Substitutions in a nanobody modelled against a Paxillus ricin B lectin domain-containing protein

Target sequence, which may be one domain of the protein: MSGPQPGVYTIVSNEHNIPIGAADYDPDVEERLVISLDPEGAQDWVVEDEGPGKYRLTVPSANFTYENENQNVVVRDQRRGLIWKVVKYGDEEYTIERDSDIRPNAGWTLTSSTPNSPVKLQIIGDFPTRNQLWRFIPYPGVSK

Starting nanobody (VHH, 112 residues): EVQLVESGGGLVQAGGSLRLSCVASGITINNGFNAWYRQPPGNERDWVATILGDQTAYADSVKGRFTVSRDNAKNTLYLQMNSLEPEDTATYYCWDQKYDIWGQGTLVTVSS

Here is the predicted structure of the unmutated complex.
Amino acid sequence: MSGPQPGVYTIVSNEHNIPIGAADYDPDVEERLVISLDPEGAQDWVVEDEGPGKYRLTVPSANFTYENENQNVVVRDQRRGLIWKVVKYGDEEYTIERDSDIRPNAGWTLTSSTPNSPVKLQIIGDFPTRNQLWRFIPYPGVSK
Amino acid sequence: EVQLVESGGGLVQAGGSLRLSCVASGITINNGFNAWYRQPPGNERDWVATILGDQTAYADSVKGRFTVSRDNAKNTLYLQMNSLEPEDTATYYCWDQKYDIWGQGTLVTVSS
Repeated sequence: MSGPQPGVYTIVSNEHNIPIGAADYDPDVEERLVISLDPEGAQDWVVEDEGPGKYRLTVPSANFTYENENQNVVVRDQRRGLIWKVVKYGDEEYTIERDSDIRPNAGWTLTSSTPNSPVKLQIIGDFPTRNQLWRFIPYPGVSK
Repeated sequence: EVQLVESGGGLVQAGGSLRLSCVASGITINNGFNAWYRQPPGNERDWVATILGDQTAYADSVKGRFTVSRDNAKNTLYLQMNSLEPEDTATYYCWDQKYDIWGQGTLVTVSS
């Protein structure tokens, strides 16, 4: 068991203790960045099982995540998205990595706590740094 | 047809330098995730260096001596190897993560 059970979560940076999600819709841009959010703006991530340790991640509903050519994590409407490896490193701490068995790999990284900072893929060394570790907090979609 | 072709290997004295090249054809390696590995005689393939966009990372045994780079216009990955040691003797392979393909390898022999 190397990752979270399928379900709905808030995904929170371990280093910055802030949630991530999709940037606001912009009709002039085909893809939306995955960015750091204000805590009040946490979004529901749908985590779907795609095999042992492998997942598809969507935020908000039906917007699947990709990596673009500039190493940003992005979402686009009506695309199936990439398969990600979610790897456990401690008590409820995970990396979110490209689907590769070859080490070293690259993983979702948030280097700044500044609001609207992009989540990017960066090389994971021998061990992930805290800004490459994520917490999956179940049941994030509480009633307002 | 998709392939990676390494070149630049050879025999070199300890303390010397070599530059390896890996030319990609049938794919573009611009801003991609590419790496060099090496397989010493009788041993498993070991990681050497990785490049992702502008990021680079190195195995501890080669830090400060080896430099990975990429020329997007030539669709070519490079490994500059300085201060070579007999322990660097190996067949060197380049790798592309997107297509999960390897080159045929180029042999580097470092004599003492």

The site comprised the target's strand residues E67, Q71, N105, A106 and L121 to I123, and its loop residues R98, S100, I102 to P104, G125 and D126. The starting nanobody met it with all three CDRs and with framework residues, including Y37 against target I102 and R103, and W47 against target P104. Numbering is sequential along each chain and follows no antibody scheme. Nothing described here was made or assayed; all structures and outcomes were computed.

Variant 1. The substitution was G to R at position 53, in CDR2, where the glycine grazed target Q71. Predicted affinity was severely compromised, and the complex could not be modelled with confidence. A long, charged side chain may have found no room where there had been only a hydrogen. The starting design was retained.

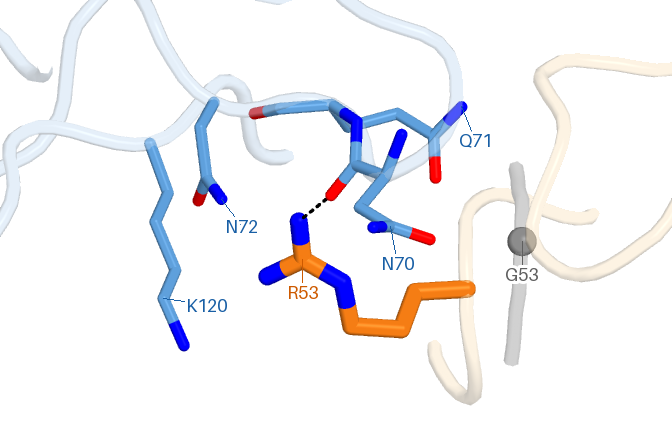
G to R at position 53 near target N70, Q71, N72 and K120, with the old side chain in gray, the new one in orange and target residues in blue. Each close-up shows one of several predicted models, with close polar atoms joined by dashes; only those that persist from model to model count as bonds in the text.

Variant 2. F was changed to W at position 33, in CDR1, where the phenyl ring lay against target R98, N105 and A106. In predicted binding, the advantage went to the best design so far, which was kept. The tryptophan touched target R98, S100 and N105 but not A106. Binder T50 lost target I123, and binder Q97 lost both its contact with target S100 and its hydrogen bond to N105, suggesting that the larger ring unsettled its neighbours.

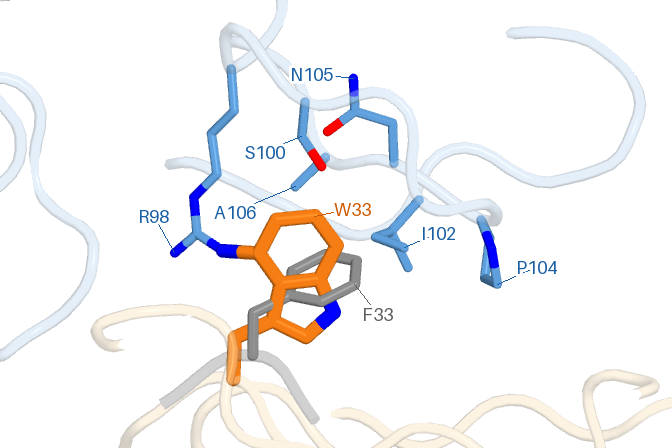
F to W at position 33, with target R98, S100, I102, P104, N105 and A106.

Variant 3. The same ring, resting on target R98, N105 and A106, was exchanged in the substitution F to R at position 33. With arginine in place, the nanobody was expected to bind far worse, and the change was dropped. No reliable pose emerged. Placing a positive charge near target R98 while removing a flat packing surface was a plausible cause.

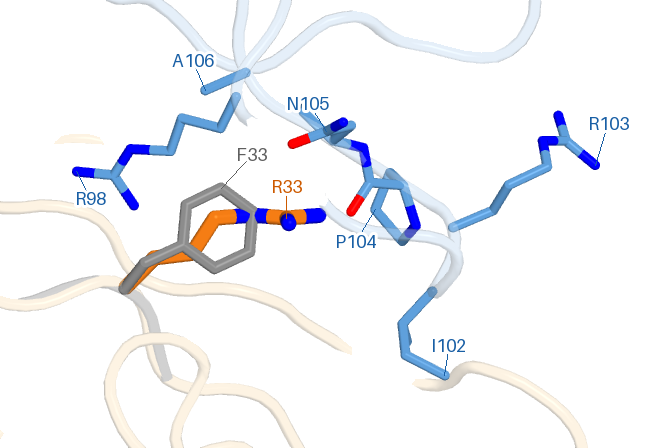
F to R at position 33, laid onto the earlier design's pose, with target R98 and I102 to A106.

Variant 4. The substitution F to S at position 33 put a small polar residue in place of the ring that met target R98, N105 and A106. Predicted binding was much weaker, with no dependable model of the complex. Serine was probably too short to cover that surface, and phenylalanine stayed.

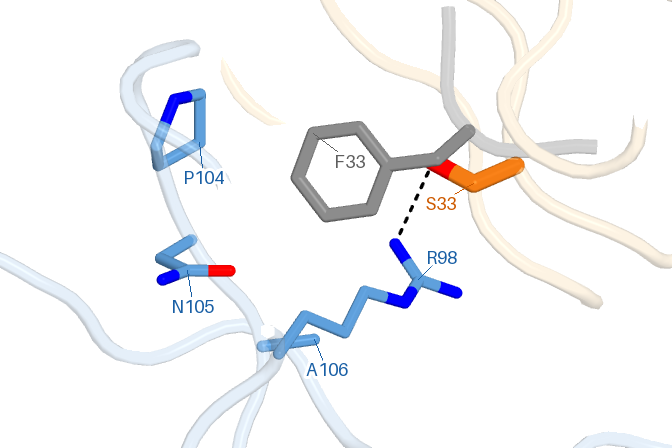
F to S at position 33, with target R98, P104, N105 and A106.

Variant 5. L was changed to N at position 52, in CDR2, where the leucine contacted target Q71, Q122 and I123. Computed affinity fell sharply, the placement of the nanobody became uncertain, and the variant was set aside. Asparagine is close to leucine in size but polar, so this patch appeared to need a hydrophobic surface.

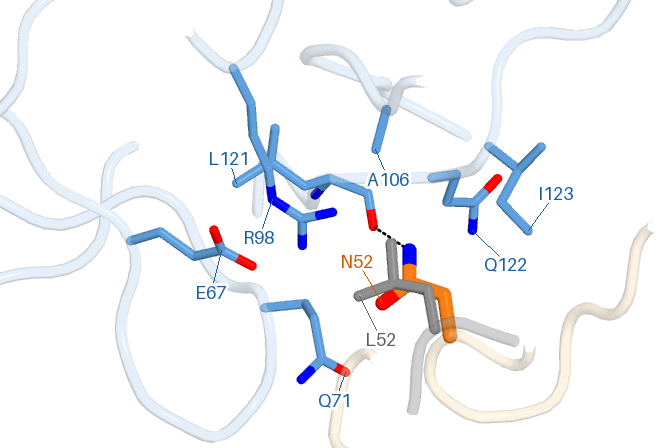
L to N at position 52, with target E67, Q71, R98, A106 and L121 to I123.

Variant 6. The substitution was Q to L at position 97, in CDR3. The glutamine hydrogen-bonded to target R98 and N105 and leaned on S100. The prediction favored the best design so far by a wide margin, so it was kept. The variant had no trustworthy pose, probably because leucine offers no hydrogen-bonding group to those polar partners.

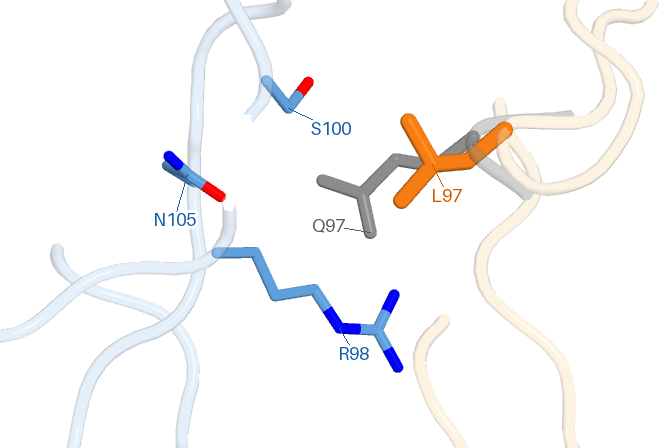
Q to L at position 97, with target R98, S100 and N105.

Variant 7. L was changed to F at position 52, again replacing the leucine against target Q71, Q122 and I123. With this substitution the nanobody was expected to bind better, and it became the best design so far. The ring kept those contacts and also reached target A106 and L121, which suggested fuller coverage of a hydrophobic patch. Elsewhere, binder F33 lost contact with target R98, and binder D60 no longer lay close to the like-charged target D126.

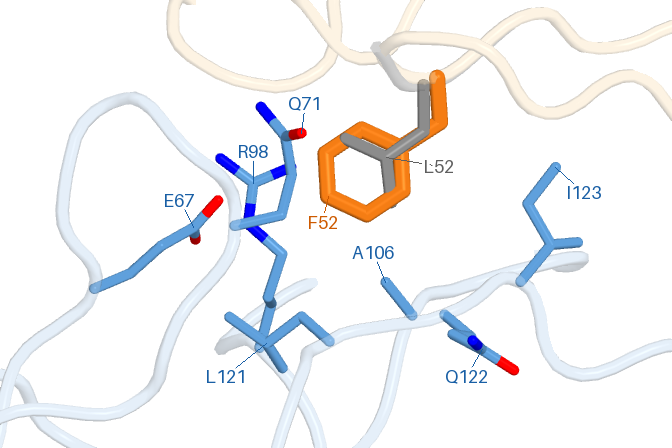
L to F at position 52, with target E67, Q71, R98, A106 and L121 to I123.

Variant 8. In the design carrying F52, the substitution was F to Y at position 33, whose ring now rested on target P104, N105 and A106. Modelled binding was far weaker, and F33 was retained. No convincing pose was available to explain so large an effect, though the added hydroxyl may have lacked space or a polar partner.

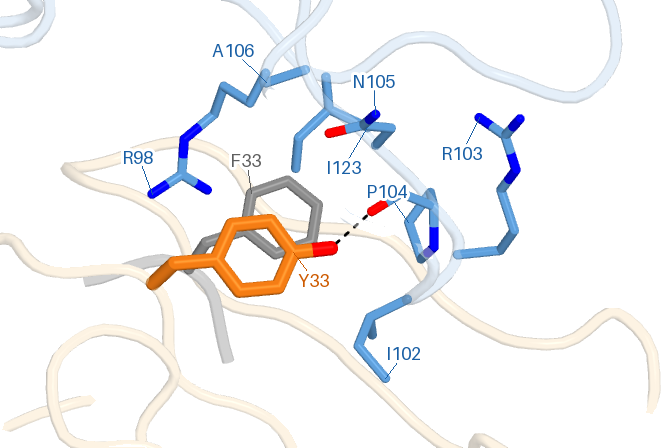
F to Y at position 33, with target R98, I102 to A106 and I123.

Variant 9. Q was changed to M at position 97, where the glutamine hydrogen-bonded to target R98 and N105 and touched R98 and S100. Predicted affinity was badly compromised, the binding mode was unresolved, and the change was discarded. Methionine has roughly the reach of glutamine, so this result, like that for leucine, pointed to a need for the amide.

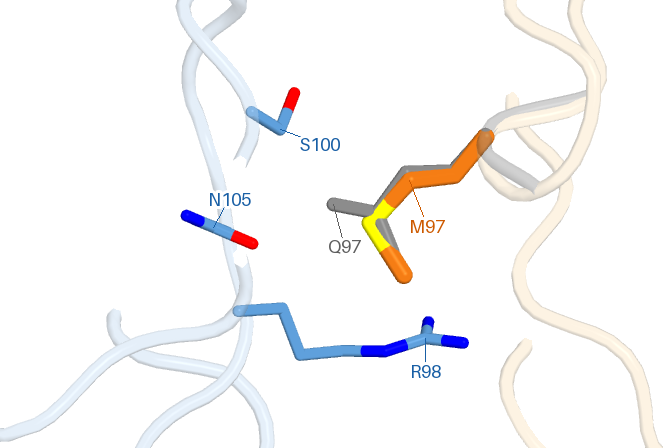
Q to M at position 97, laid onto the earlier design's pose, with target R98, S100 and N105.

Variant 10. The substitution G to M at position 53 added a flexible, uncharged side chain where glycine brushed target Q71. The best design so far held a large predicted advantage and remained in place. The variant could not be positioned reliably, suggesting that charge alone had not accounted for the arginine result.

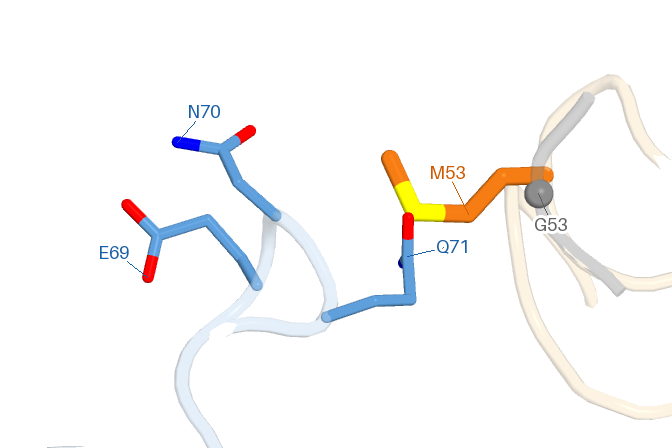
G to M at position 53, laid onto the earlier design's pose, with target E69, N70 and Q71.

Variant 11. W was changed to K at position 95, in CDR3, where the indole lay against target I102. The nanobody was expected to bind much worse with lysine, and W95 was kept. The lysine only skimmed target D101 and I102. On the binder, Y37 lost target I102, F52 lost Q122, and Q97 lost its packing against R98. Binder F33 gained target R98 and I102, and binder W47 a hydrogen bond to the target R103 backbone, but these apparently could not replace a broad ring over I102.

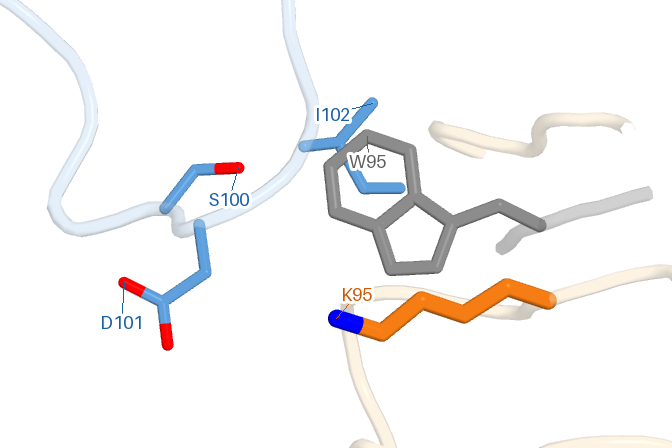
W to K at position 95, with target S100, D101 and I102.

Variant 12. The substitution was G to L at position 53, at the glancing contact with target Q71. Predicted binding was far weaker, no credible pose was found, and glycine stayed. Arginine, methionine and leucine had fared alike, so the position probably lacked room or needed a backbone conformation that glycine adopts most easily.

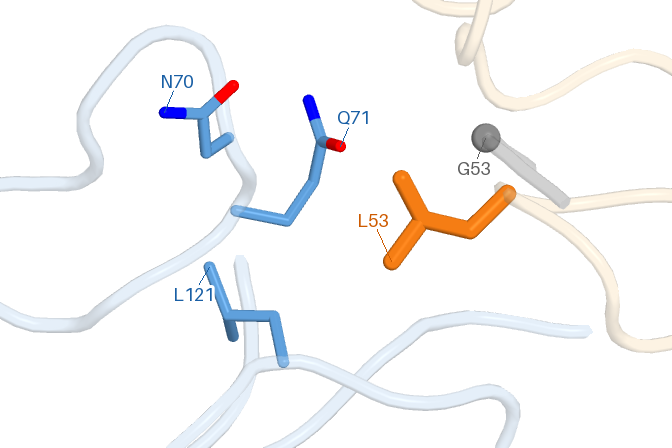
G to L at position 53, with target N70, Q71 and L121.

Variant 13. T was changed to V at position 50, in CDR2, where the threonine touched target I123. Predicted affinity improved, and this variant, which also carried F52, became the best design so far. The valine contacted target P104 as well as I123; replacing a hydroxyl with a methyl group plausibly suited these nonpolar neighbours without adding much bulk. Binder W47 gained contacts with target G125 and D126, including a hydrogen bond to D126. Binder N31 lost a backbone hydrogen bond with target Q71, and binder Q97 its packing against target R98.

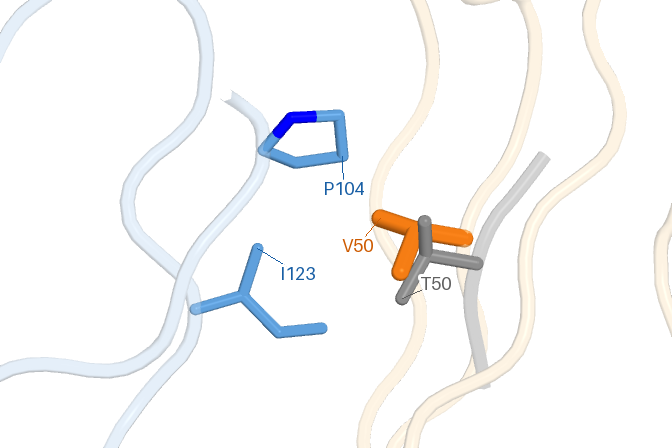
T to V at position 50, with target P104 and I123.

Variant 14. In the design carrying V50, the substitution was F to Y at position 52, whose ring contacted target Q71, R98, A106, L121 and I123. Predicted binding was roughly tied with that of the best design so far, so F52 was retained. Tyrosine preserved those contacts and also touched and hydrogen-bonded to target E67. The new bond may have done little more than repay the cost of removing water from the polar groups.

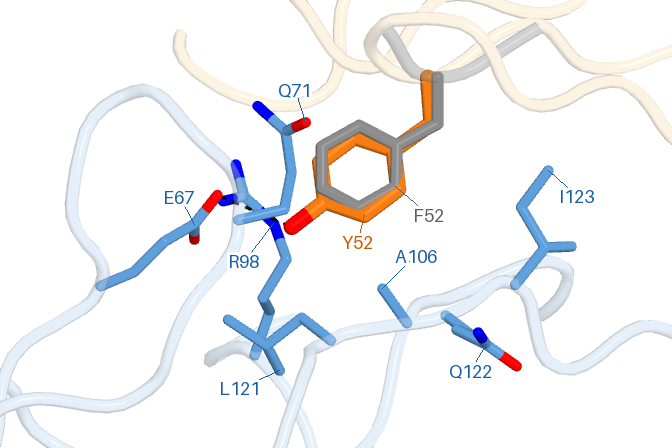
F to Y at position 52, with target E67, Q71, R98, A106 and L121 to I123.

Variant 15. F was changed to I at position 52, removing the ring from target Q71, R98, A106, L121 and I123. With isoleucine the nanobody was expected to bind far worse, and the change was not adopted. The complex could not be modelled reliably. Hydrophobicity alone seemed insufficient, perhaps because a side chain branched so near the backbone fitted poorly.

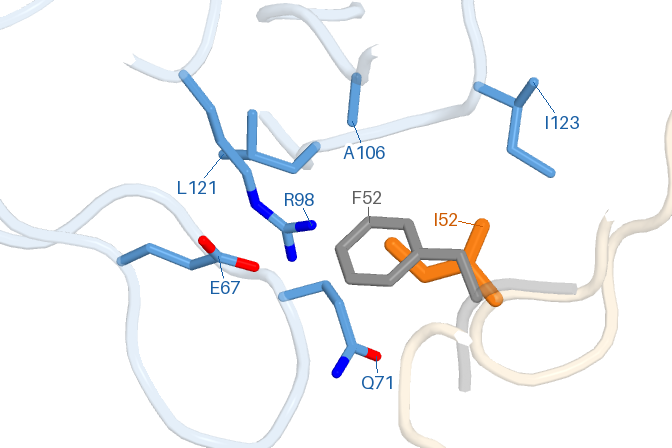
F to I at position 52, with target E67, Q71, R98, A106, L121 and I123.

Variant 16. The substitution F to L at position 52 restored the starting residue, now alongside V50, in place of the ring on target Q71, R98, A106, L121 and I123. Predicted binding was weaker, and F52 was kept. Leucine touched target Q71, Q122 and I123 but missed R98, A106 and L121, supporting the inference that the ring's wider reach mattered.

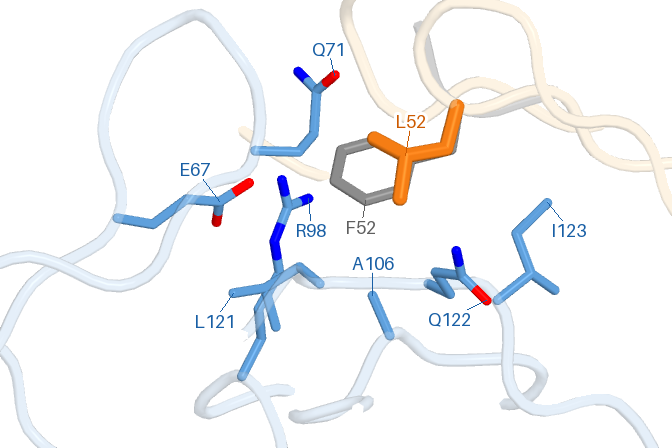
F to L at position 52, with target E67, Q71, R98, A106 and L121 to I123.

The best design overall was variant 13, combining L to F at position 52 with T to V at position 50. Its interface was modelled confidently, and it was predicted to bind far better than the starting nanobody.

Final sequence: EVQLVESGGGLVQAGGSLRLSCVASGITINNGFNAWYRQPPGNERDWVAVIFGDQTAYADSVKGRFTVSRDNAKNTLYLQMNSLEPEDTATYYCWDQKYDIWGQGTLVTVSS

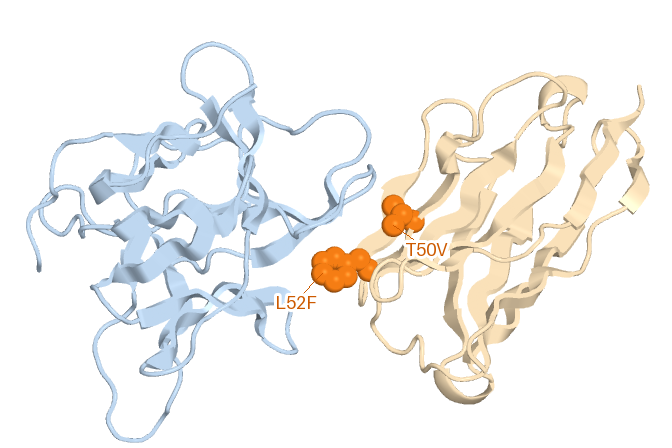
The whole final complex, with the target in pale blue, the nanobody in pale orange and the side chains that differ from the start as orange spheres.

For this target, the predictions favored an aromatic ring at binder position 52, F or about equally Y, spanning target Q71, R98, A106, L121 and I123, and a small nonpolar valine at position 50 against target P104 and I123. They also favored keeping phenylalanine at 33 over target P104 to A106, tryptophan at 95 over target I102, and the glutamine amide at 97 bonded to target R98 and N105. Binder Y37, W47, Q55 and A57 completed the interface, with Q55 hydrogen-bonding to the backbone of target L121 and I123, but none was varied. The predictions argued against N, I and, less strongly, L at 52; R, S, Y and, less strongly, W at 33; lysine at 95; nonpolar residues at 97; and bulky replacements for the glycine at 53.